Designing a minibinder for ribosomal protein bL17

The target is large ribosomal subunit protein bL17 from Baumannia cicadellinicola subsp. Homalodisca coagulata.

Target sequence: MRHRKCGRKLNRNSSHLHAMLRNMAASLIINEVIKTTLPKAKELPRVVEPLITLAKHDNIANRRLVFAKIRSNEIVSKLFRELGPRFLNRTGGYTRILKCGFRAGDNAPMAYIEFVDRISANNSKDIN

Starting binder, the first reference: DDEDDLLDELIELMAEYYKNDGKASPEMIEELEALIEEAAFDGNDEIVELAKEFKEYIEENAQ

Predicted structure:
Amino acid sequence: MRHRKCGRKLNRNSSHLHAMLRNMAASLIINEVIKTTLPKAKELPRVVEPLITLAKHDNIANRRLVFAKIRSNEIVSKLFRELGPRFLNRTGGYTRILKCGFRAGDNAPMAYIEFVDRISANNSKDIN
Amino acid sequence: DDEDDLLDELIELMAEYYKNDGKASPEMIEELEALIEEAAFDGNDEIVELAKEFKEYIEENAQ
């Protein structure tokens, strides 16, 4: 939430951070699971989940807004045609984070981040 | 740089609108109007257009 001129922009993200999170969001949308550091896995839902919420409501304004962020017709199409309908009955929490140890060398904490209903495709094979 | 921040704020605002069952609180409308003014001051015509489309969308669905 933006404060009414009181704080202005107290904590600006660098353009490098914005580009990295945008690219990671694109990768998550395409692959539905990615591996990254734990801090970045915790930041990524703040970017991706609003996009999924918008994608549940397919209209021109939302398409333009998502395109302005992602700049890829392929990713926008997947969001609106596939991910939006998939999460239609969920009000949030579209992603989950699975801690997966530490990276060799610098010992960075690592995690997978994935969409919660990613497993649904496999479950269709198991229907009795 | 500042354009990415305003875009992110607009995206979060629209997502909040939809999470509120398509209801725009007075505070939300005030934030949207402030965002339009800030984007216009910065000369960011794309964000101004996007935010005005959202405002129009809200007004249509309030009826």
């Amino acid at each position: 939430m933006r404060h009414r001129k009181c704080g202005r922009k107290l904590n600006r993200n660098s353009s490098h951070l914005h580009a990295m999170l945008r690219n990671m969001a694109a990768s998550l949308i395409i692959n539905e699971v990615i591996k990254t550091t734990l801090p970045k896995a915790k930041e990524l839902p703040r970017v991706v989940e609003p996009l999924i919420t918008l994608a549940k409501h397919d209209n021109i304004a939302n398409r333009r807004l998502v395109f302005a962020k992602i700049r890829s017709n392929e990713i926008v199409s997947k969001l609106f045609r596939e991910l939006g309908p998939r999460f239609l009955n969920r009000t949030g929490g579209y992603t989950r984070i699975l801690k997966c140890g530490f990276r060799a060398g610098d010992n960075a904490p690592m995690a997978y981040i994935e969409f919660v209903d990613r497993i649904s495709a496999n479950n269709s094979k198991d229907i009795n | 740089d500042d354009e990415d921040d305003l875009l992110d704020e607009l995206i979060e605002l629209m997502a909040e609108y939809y999470k509120n069952d398509g209801k725009a609180s007075p505070e939300m409308i005030e934030e949207l109007e402030a965002l339009i003014e800030e984007a216009a001051f910065d000369g960011n015509d794309e964000i101004v257009e996007l935010a005005k489309e959202f405002k129009e969308y809200i007004e249509e669905n309030a009826q």

All structures and binding changes described here are computed predictions, not experimental observations.

1. Is complex formation favoured or disfavoured by the binder edits Asp2Asn+Leu50Val? Result: Disfavoured in the prediction, so the reference stays. Neutral Asn2 gives up a salt bridge to target Arg12. In binder helix 3, Val50 still meets target Arg64 and Leu65, but with a shorter side chain. Either the lost charge or a looser fit could be responsible.

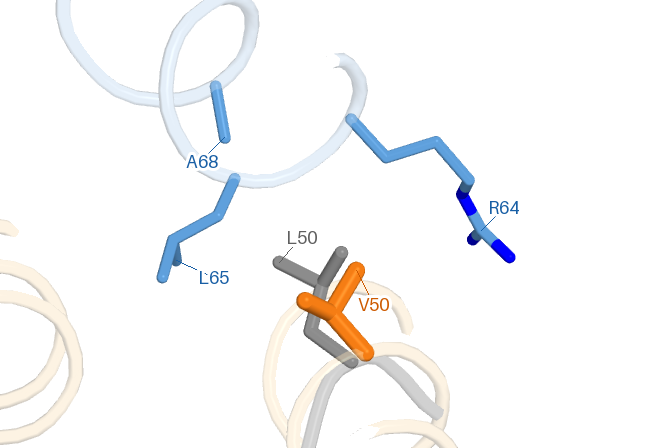
Leu50Val beside target Arg64, Leu65 and Ala68, with the old side chain gray, the new one orange and target residues blue. In every panel, a dashed line is a polar contact in that particular model; the discussion ignores those that don't recur across predictions.

2. Can the Glu46Leu+Tyr57Gln mutant out-bind the reference? Result: Yes, it is predicted to, and it becomes the reference. In helix 3, position 46 trades a salt bridge with target Arg71 for light contact with Arg64 and Ala68, while position 57 stops brushing target Asn59. Binder Phe54 now meets target Ala61 and Leu65, although binder Tyr18 loses its hydrogen bond to target Asn59. The helix may sit better, but neither edit can be credited alone.

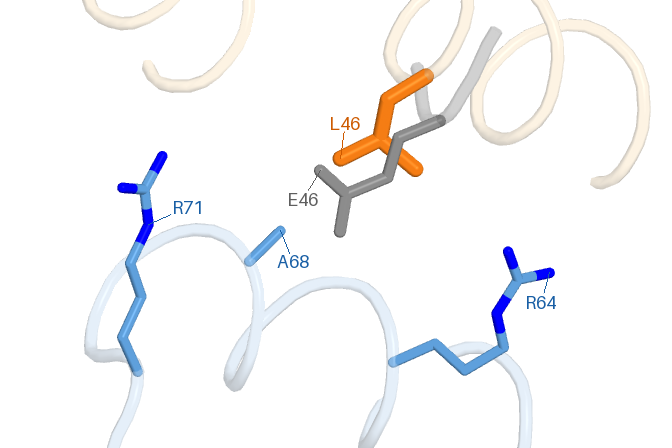
Glu46Leu near target Arg64, Ala68 and Arg71.

3. How does Glu38Gln+Leu46Arg affect affinity? Result: There is no discernible effect on predicted affinity, and the reference stays. Position 38, in helix 2, lets go of target Arg8, and position 46 loses its light touch on target Arg64 and Ala68. Neither contact appears essential here.

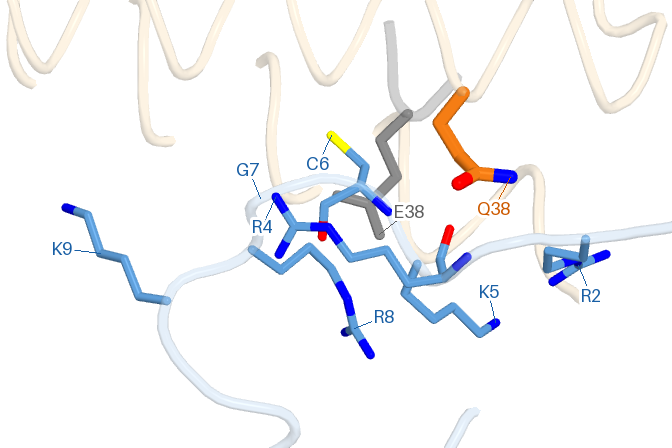
Glu38Gln near target Arg2, Arg4, Lys5 and Arg8.

4. Does Leu7Ala+Gln57Asn favour or disfavour complex formation? Result: Formation is predicted to be disfavoured, and the edits are dropped. Leu7, in helix 1, rests against target Ala68 and Lys69, whereas the small alanine only grazes target Leu65, and the binder repositions. Position 57 has no lasting contact before or after, so the missing leucine is the likelier cause.

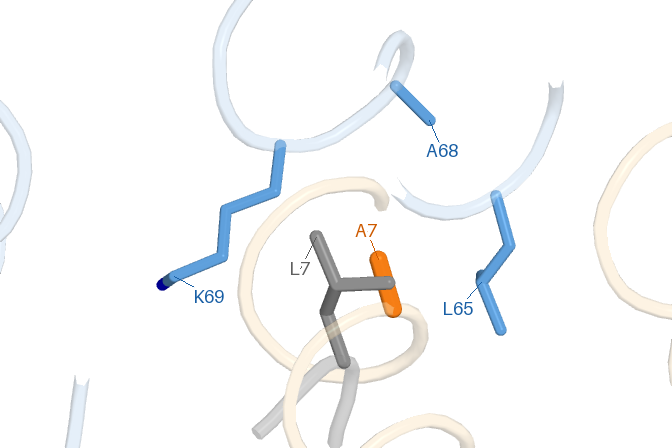
Leu7Ala beside target Leu65, Ala68 and Lys69.

5. Can Asp8Trp+Tyr18Ile out-bind the reference? Result: No, it falls far short in the prediction. Both edits remove polar links from helix 1. Position 8 exchanges its salt bridge to target Lys69 for contact with His18, Arg46 and Val47. Ile18 stays against target Leu54 and His57 but, lacking a hydroxyl, loses the hydrogen bond to target Asn62. The binder also moves, suggesting that one or both original residues help to align it.

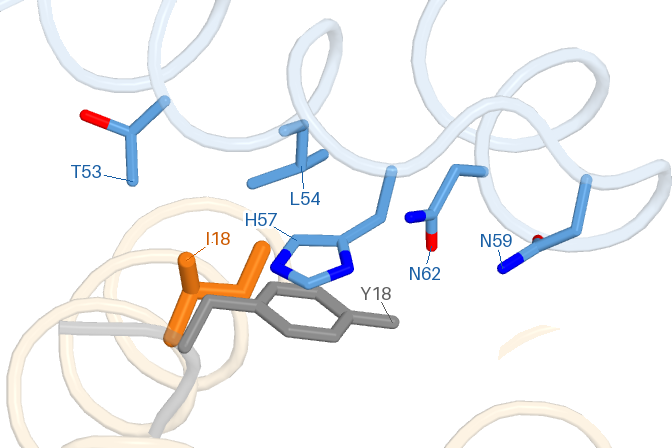
Tyr18Ile among target Thr53, Leu54, His57, Asn59 and Asn62.

6. What does Glu38Asp do to affinity? Result: Computed affinity is essentially unchanged, so the edit is not kept. Glu38 lies against target Arg8, while the shorter aspartate only skims target Arg2, Lys5 and Arg8. This basic stretch seems not to demand an exact fit here.

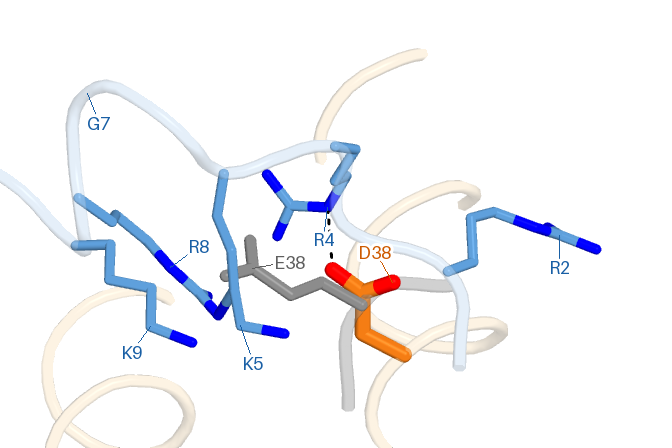
Glu38Asp near target Arg2, Lys5 and Arg8.

7. Is complex formation favoured or disfavoured by Asp2Glu+Asp5Asn? Result: Neither; predicted formation is unaffected, and the reference stays. Early in helix 1, position 2 loses the salt bridge it now makes with target Lys9. Asn5 preserves the hydrogen bond to target His18, which an amide can make without a charge.

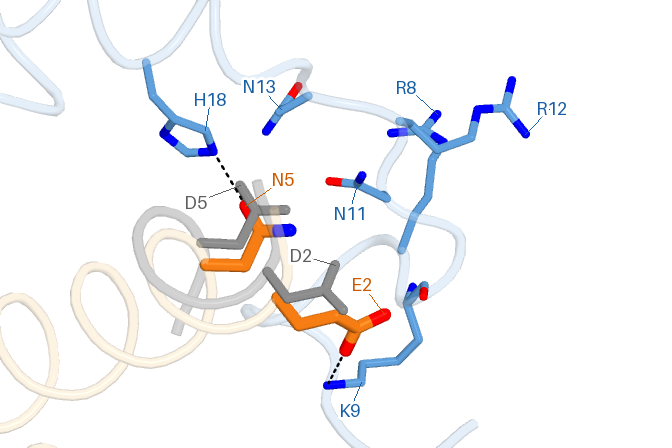
Asp2Glu and Asp5Asn near target Lys9, Arg12 and His18.

8. Can Asp4Glu+Glu33Gln out-bind the reference? Result: Yes, in the prediction it can, and both edits carry forward. Glu4, in helix 1, keeps its contact with target His18 and salt bridge to Arg22, and adds a bridge to target Lys69. Its longer reach is a plausible explanation. Position 33, in helix 2, stays out of steady contact, but its change of charge could also contribute.

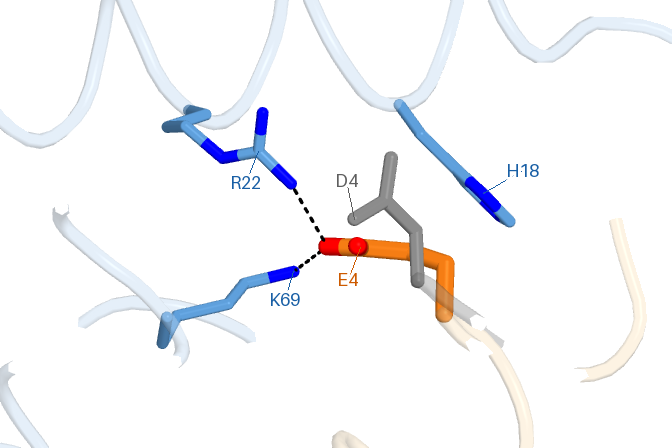
Asp4Glu beside target His18, Arg22 and Lys69.

9. How does affinity respond to Glu4Gln+Glu53Lys? Result: No discernible change is predicted, and the reference stays. Gln4 remains against target His18 but forfeits the bridges to Arg22 and Lys69. In helix 3, Lys53 loses the bridge to target Arg64 and just reaches Ala61. The contacts do not explain the tie, which cautions against crediting the previous gain to a salt bridge alone.

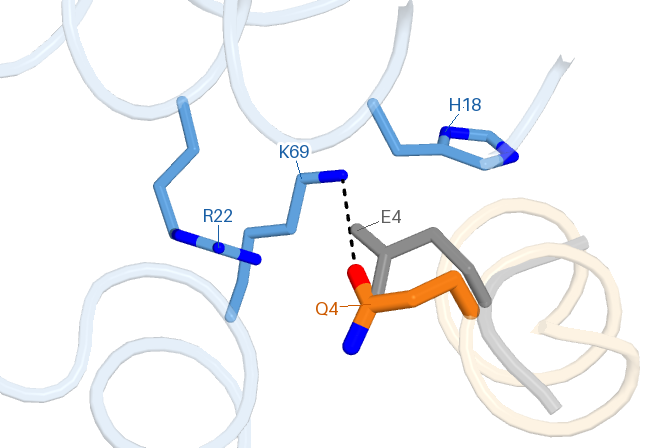
Glu4Gln beside target His18, Arg22 and Lys69.

10. Is complex formation favoured or disfavoured by Phe54Ser? Result: Favoured in the prediction, and this mutant becomes the reference. Phe54, in helix 3, presses against target Ala61, Asn62 and Leu65, whereas serine hardly reaches that surface. Binder Tyr18 regains its hydrogen bond to target Asn59, and binder Glu53 and Gln57 settle against target Arg64 and Asn59 respectively, though binder Ile11 leaves target Pro50. The bulky ring may have been holding its neighbours away from the target.

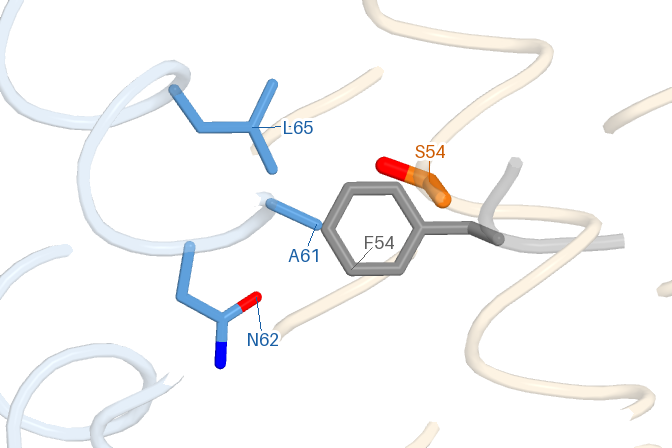
Phe54Ser beside target Ala61, Asn62 and Leu65.

11. Can Glu38Asp+Ile58Val out-bind the reference? Result: No, its predicted binding is far weaker. Position 38 switches its current salt bridge from target Arg12 to Arg4. Position 58, in helix 3, has no stable target contact either way, yet binder Ile11 loses target Leu65 and binder Gln57 loses target Asn59. Glu38Asp was harmless in mutant 6, so Val58 may be unsettling the binder's own fold, but the reference has changed since then.

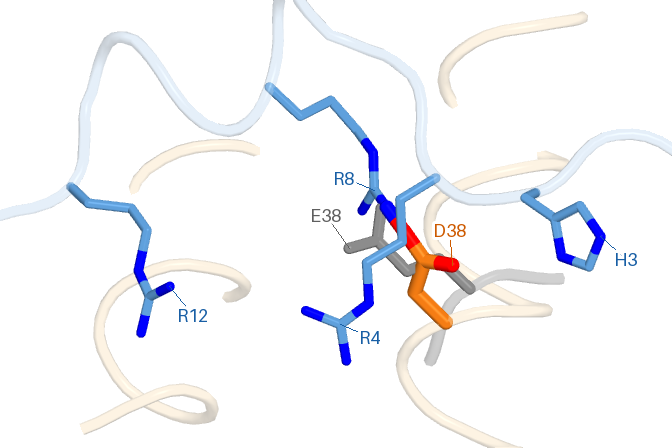
Glu38Asp near target His3, Arg4, Arg8 and Arg12.

12. What is the effect of Leu50Trp on affinity? Result: Predicted affinity decreases sharply, and the edit is dropped. Leucine fits against target Arg64 and Leu65, while the large indole lies over Leu65 and Ala68. Binder Met14 loses target Leu65, binder Glu49 its bridge to target Arg64, and binder Tyr18 its bond to target Asn59. Tryptophan probably wedges the surfaces apart.

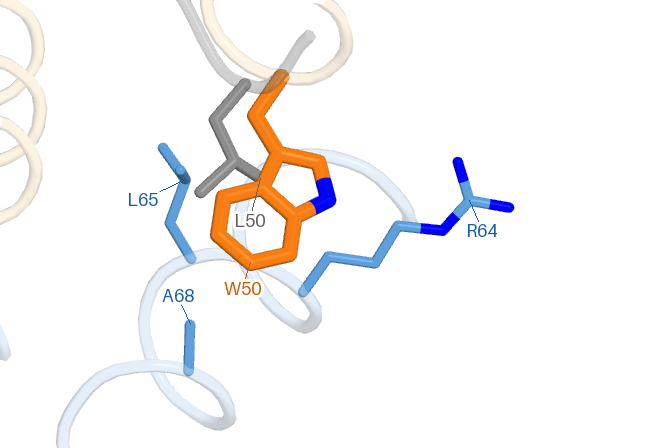
Leu50Trp beside target Arg64, Leu65 and Ala68.

13. Does Asp5Glu+Leu7Ile favour or disfavour complex formation? Result: It is predicted to disfavour it, so the reference stays. Glu5 loses the aspartate's hydrogen bond to target His18 and contact with Arg12. Ile7 still meets target Ala68 and Lys69, but binder Glu4 loses its bridge to that lysine, and binder Gln57 takes over from Tyr18 in bonding to target Asn59. Both edits conserve chemistry, which suggests that length or branching matters.

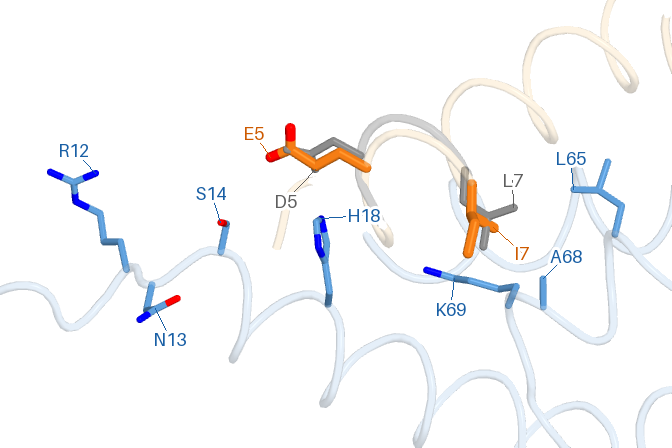
Asp5Glu and Leu7Ile near target Arg12, His18, Ala68 and Lys69.

14. Can Leu10Tyr+Glu31Val out-bind the reference? Result: No, it is predicted to fall well short. Tyr10, in helix 1, touches target Leu65 as leucine does, while Val31 loses a faint helix 2 contact with target His3. Binder Asp5 and Ile11 lose target Arg12 and Leu54 respectively. Crowding by the larger ring is plausible, though this pair does not isolate it.

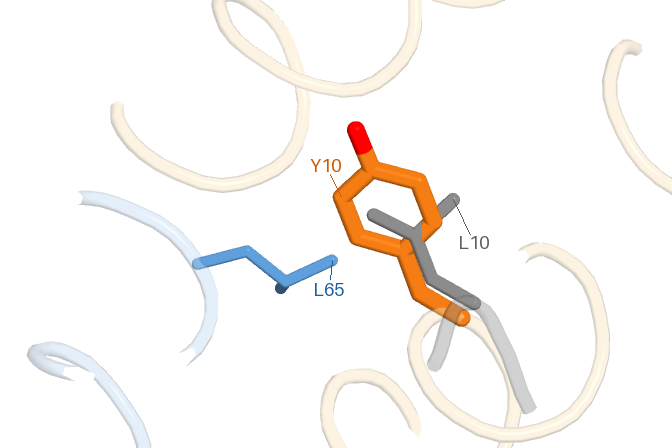
Leu10Tyr beside target Leu65.

15. How does Glu4Arg+Leu7Ser affect affinity? Result: Computed affinity decreases greatly, and neither edit is kept. Glu4 now pairs with target Arg22, Lys69 and Arg71, while arginine, presumably repelled, finds no lasting partner. Small, polar Ser7 gives up leucine's fit against target Ala68 and Lys69 for glancing contacts. With charge pairing and nonpolar contact both reduced, the binder changes position.

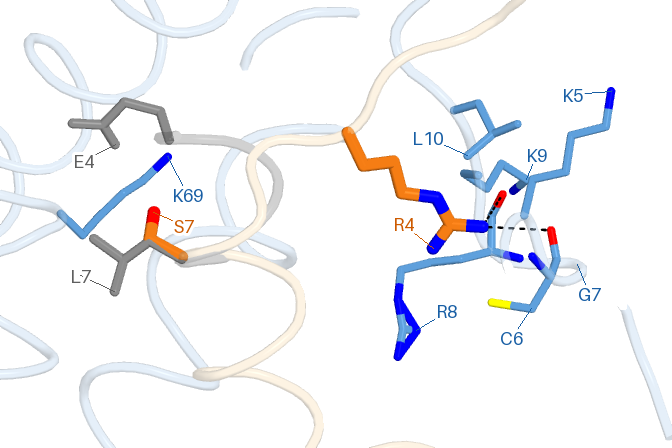
Glu4Arg and Leu7Ser, with the old binder laid onto the new pose, near target Lys5, Arg8, Lys9 and Lys69.

16. Is complex formation favoured or disfavoured by Leu7Met+Ala34Tyr? Result: Strongly disfavoured in the prediction, so the reference stays. Met7 keeps target Ala68 but loses Lys69, and binder Tyr18 and Gln57 both release target Asn59. Flexible methionine may fill the site less well. Position 34, in helix 2, makes no regular target contact, but a bulky tyrosine there could disturb the binder itself.

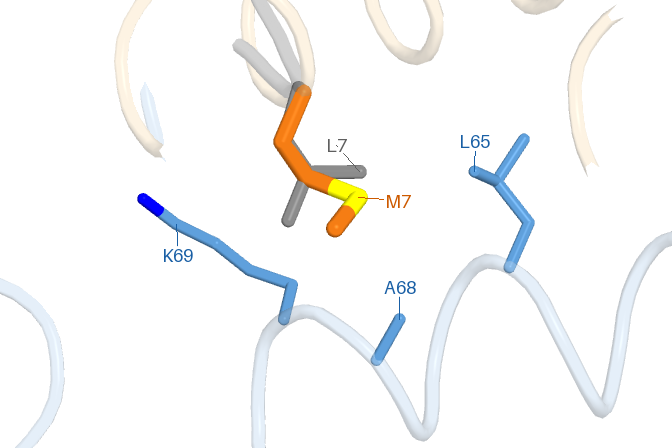
Leu7Met beside target Leu65, Ala68 and Lys69.

17. Can Ile11Tyr+Glu37Ile out-bind the reference? Result: No, its modelled binding is much weaker. Ile11, in helix 1, nestles among target Leu51, Leu54, Leu65 and Lys69. Tyrosine adds hydrogen bonds to the backbone of target Val47 and Leu51 but leaves Leu65, while binder Glu4 loses target Lys69 and binder Asp5 loses target Arg12 and His18. Position 37, in helix 2, stays off the target, so the ring probably makes room at other residues' expense.

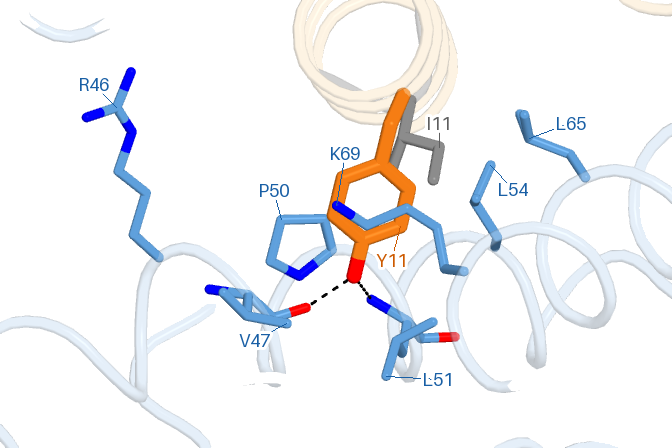
Ile11Tyr among target Val47, Pro50, Leu51, Leu54, Leu65 and Lys69.

18. What does Glu38Asp+Glu53Trp do to affinity? Result: Predicted affinity decreases, and the reference stays. Asp38 loses the salt bridge to target Arg12. Trp53 spreads over target Ile60, Ala61 and Arg64 but cannot form glutamate's bridge to that arginine. Mutant 9 tolerated losing the latter bridge, so tryptophan's bulk or the shortening at position 38 may matter more.

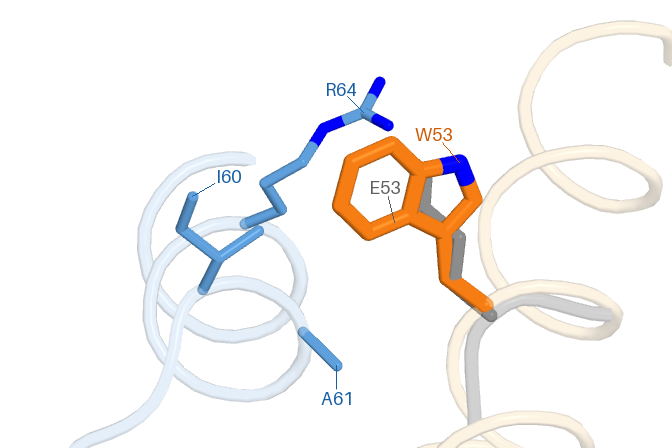
Glu53Trp beside target Ile60, Ala61 and Arg64.

The best design overall is mutant 10, which carries Asp4Glu+Glu33Gln+Glu46Leu+Phe54Ser+Tyr57Gln. It is predicted to bind far better than the starting binder, and its interface is modelled with confidence.

Final sequence: DDEEDLLDELIELMAEYYKNDGKASPEMIEELQALIEEAAFDGNDLIVELAKESKEQIEENAQ

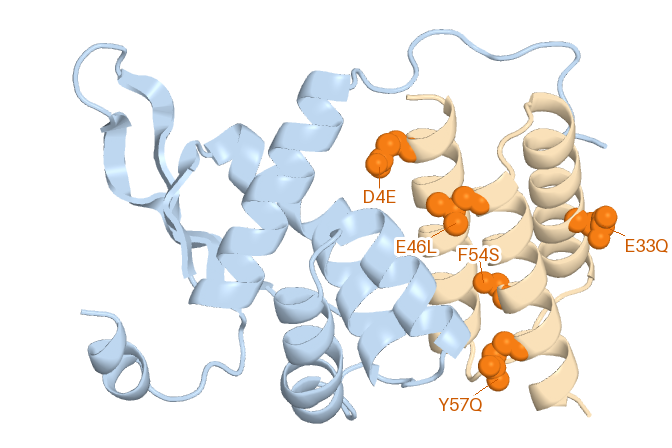
The final complex, with the target pale blue, the binder pale orange and side chains that differ from the start as orange spheres.

The predictions favour a binder that covers the target surface around Leu51, Leu54, Leu65 and Ala68 with medium-sized aliphatic side chains: Leu7, Leu10 and Ile11 from helix 1 and Leu50 from helix 3, supported by Met14. Beside this core, they favour binder Tyr18, hydrogen bonded to target Asn59 and Asn62, and a small residue such as serine at binder position 54.

Around the rim, the favoured design answers a basic target with acids. Binder Glu4 and Asp8 pair with target Lys69, binder Glu38 with target Arg12, and binder Glu49 and Glu53 with target Arg64, although some of these bridges appear dispensable. Binder position 5 seems to suit a short hydrogen bonding partner for target His18.

The clearest thing to avoid is a large aromatic at binder position 50 or 54. Paired edits also argue, less directly, against aromatics at 8, 10 and 11, arginine at 4, and replacing Leu7, Tyr18 or Ile58. The predictions tend to favour a side chain that lets the rest of the interface stay seated over one that merely adds contacts of its own.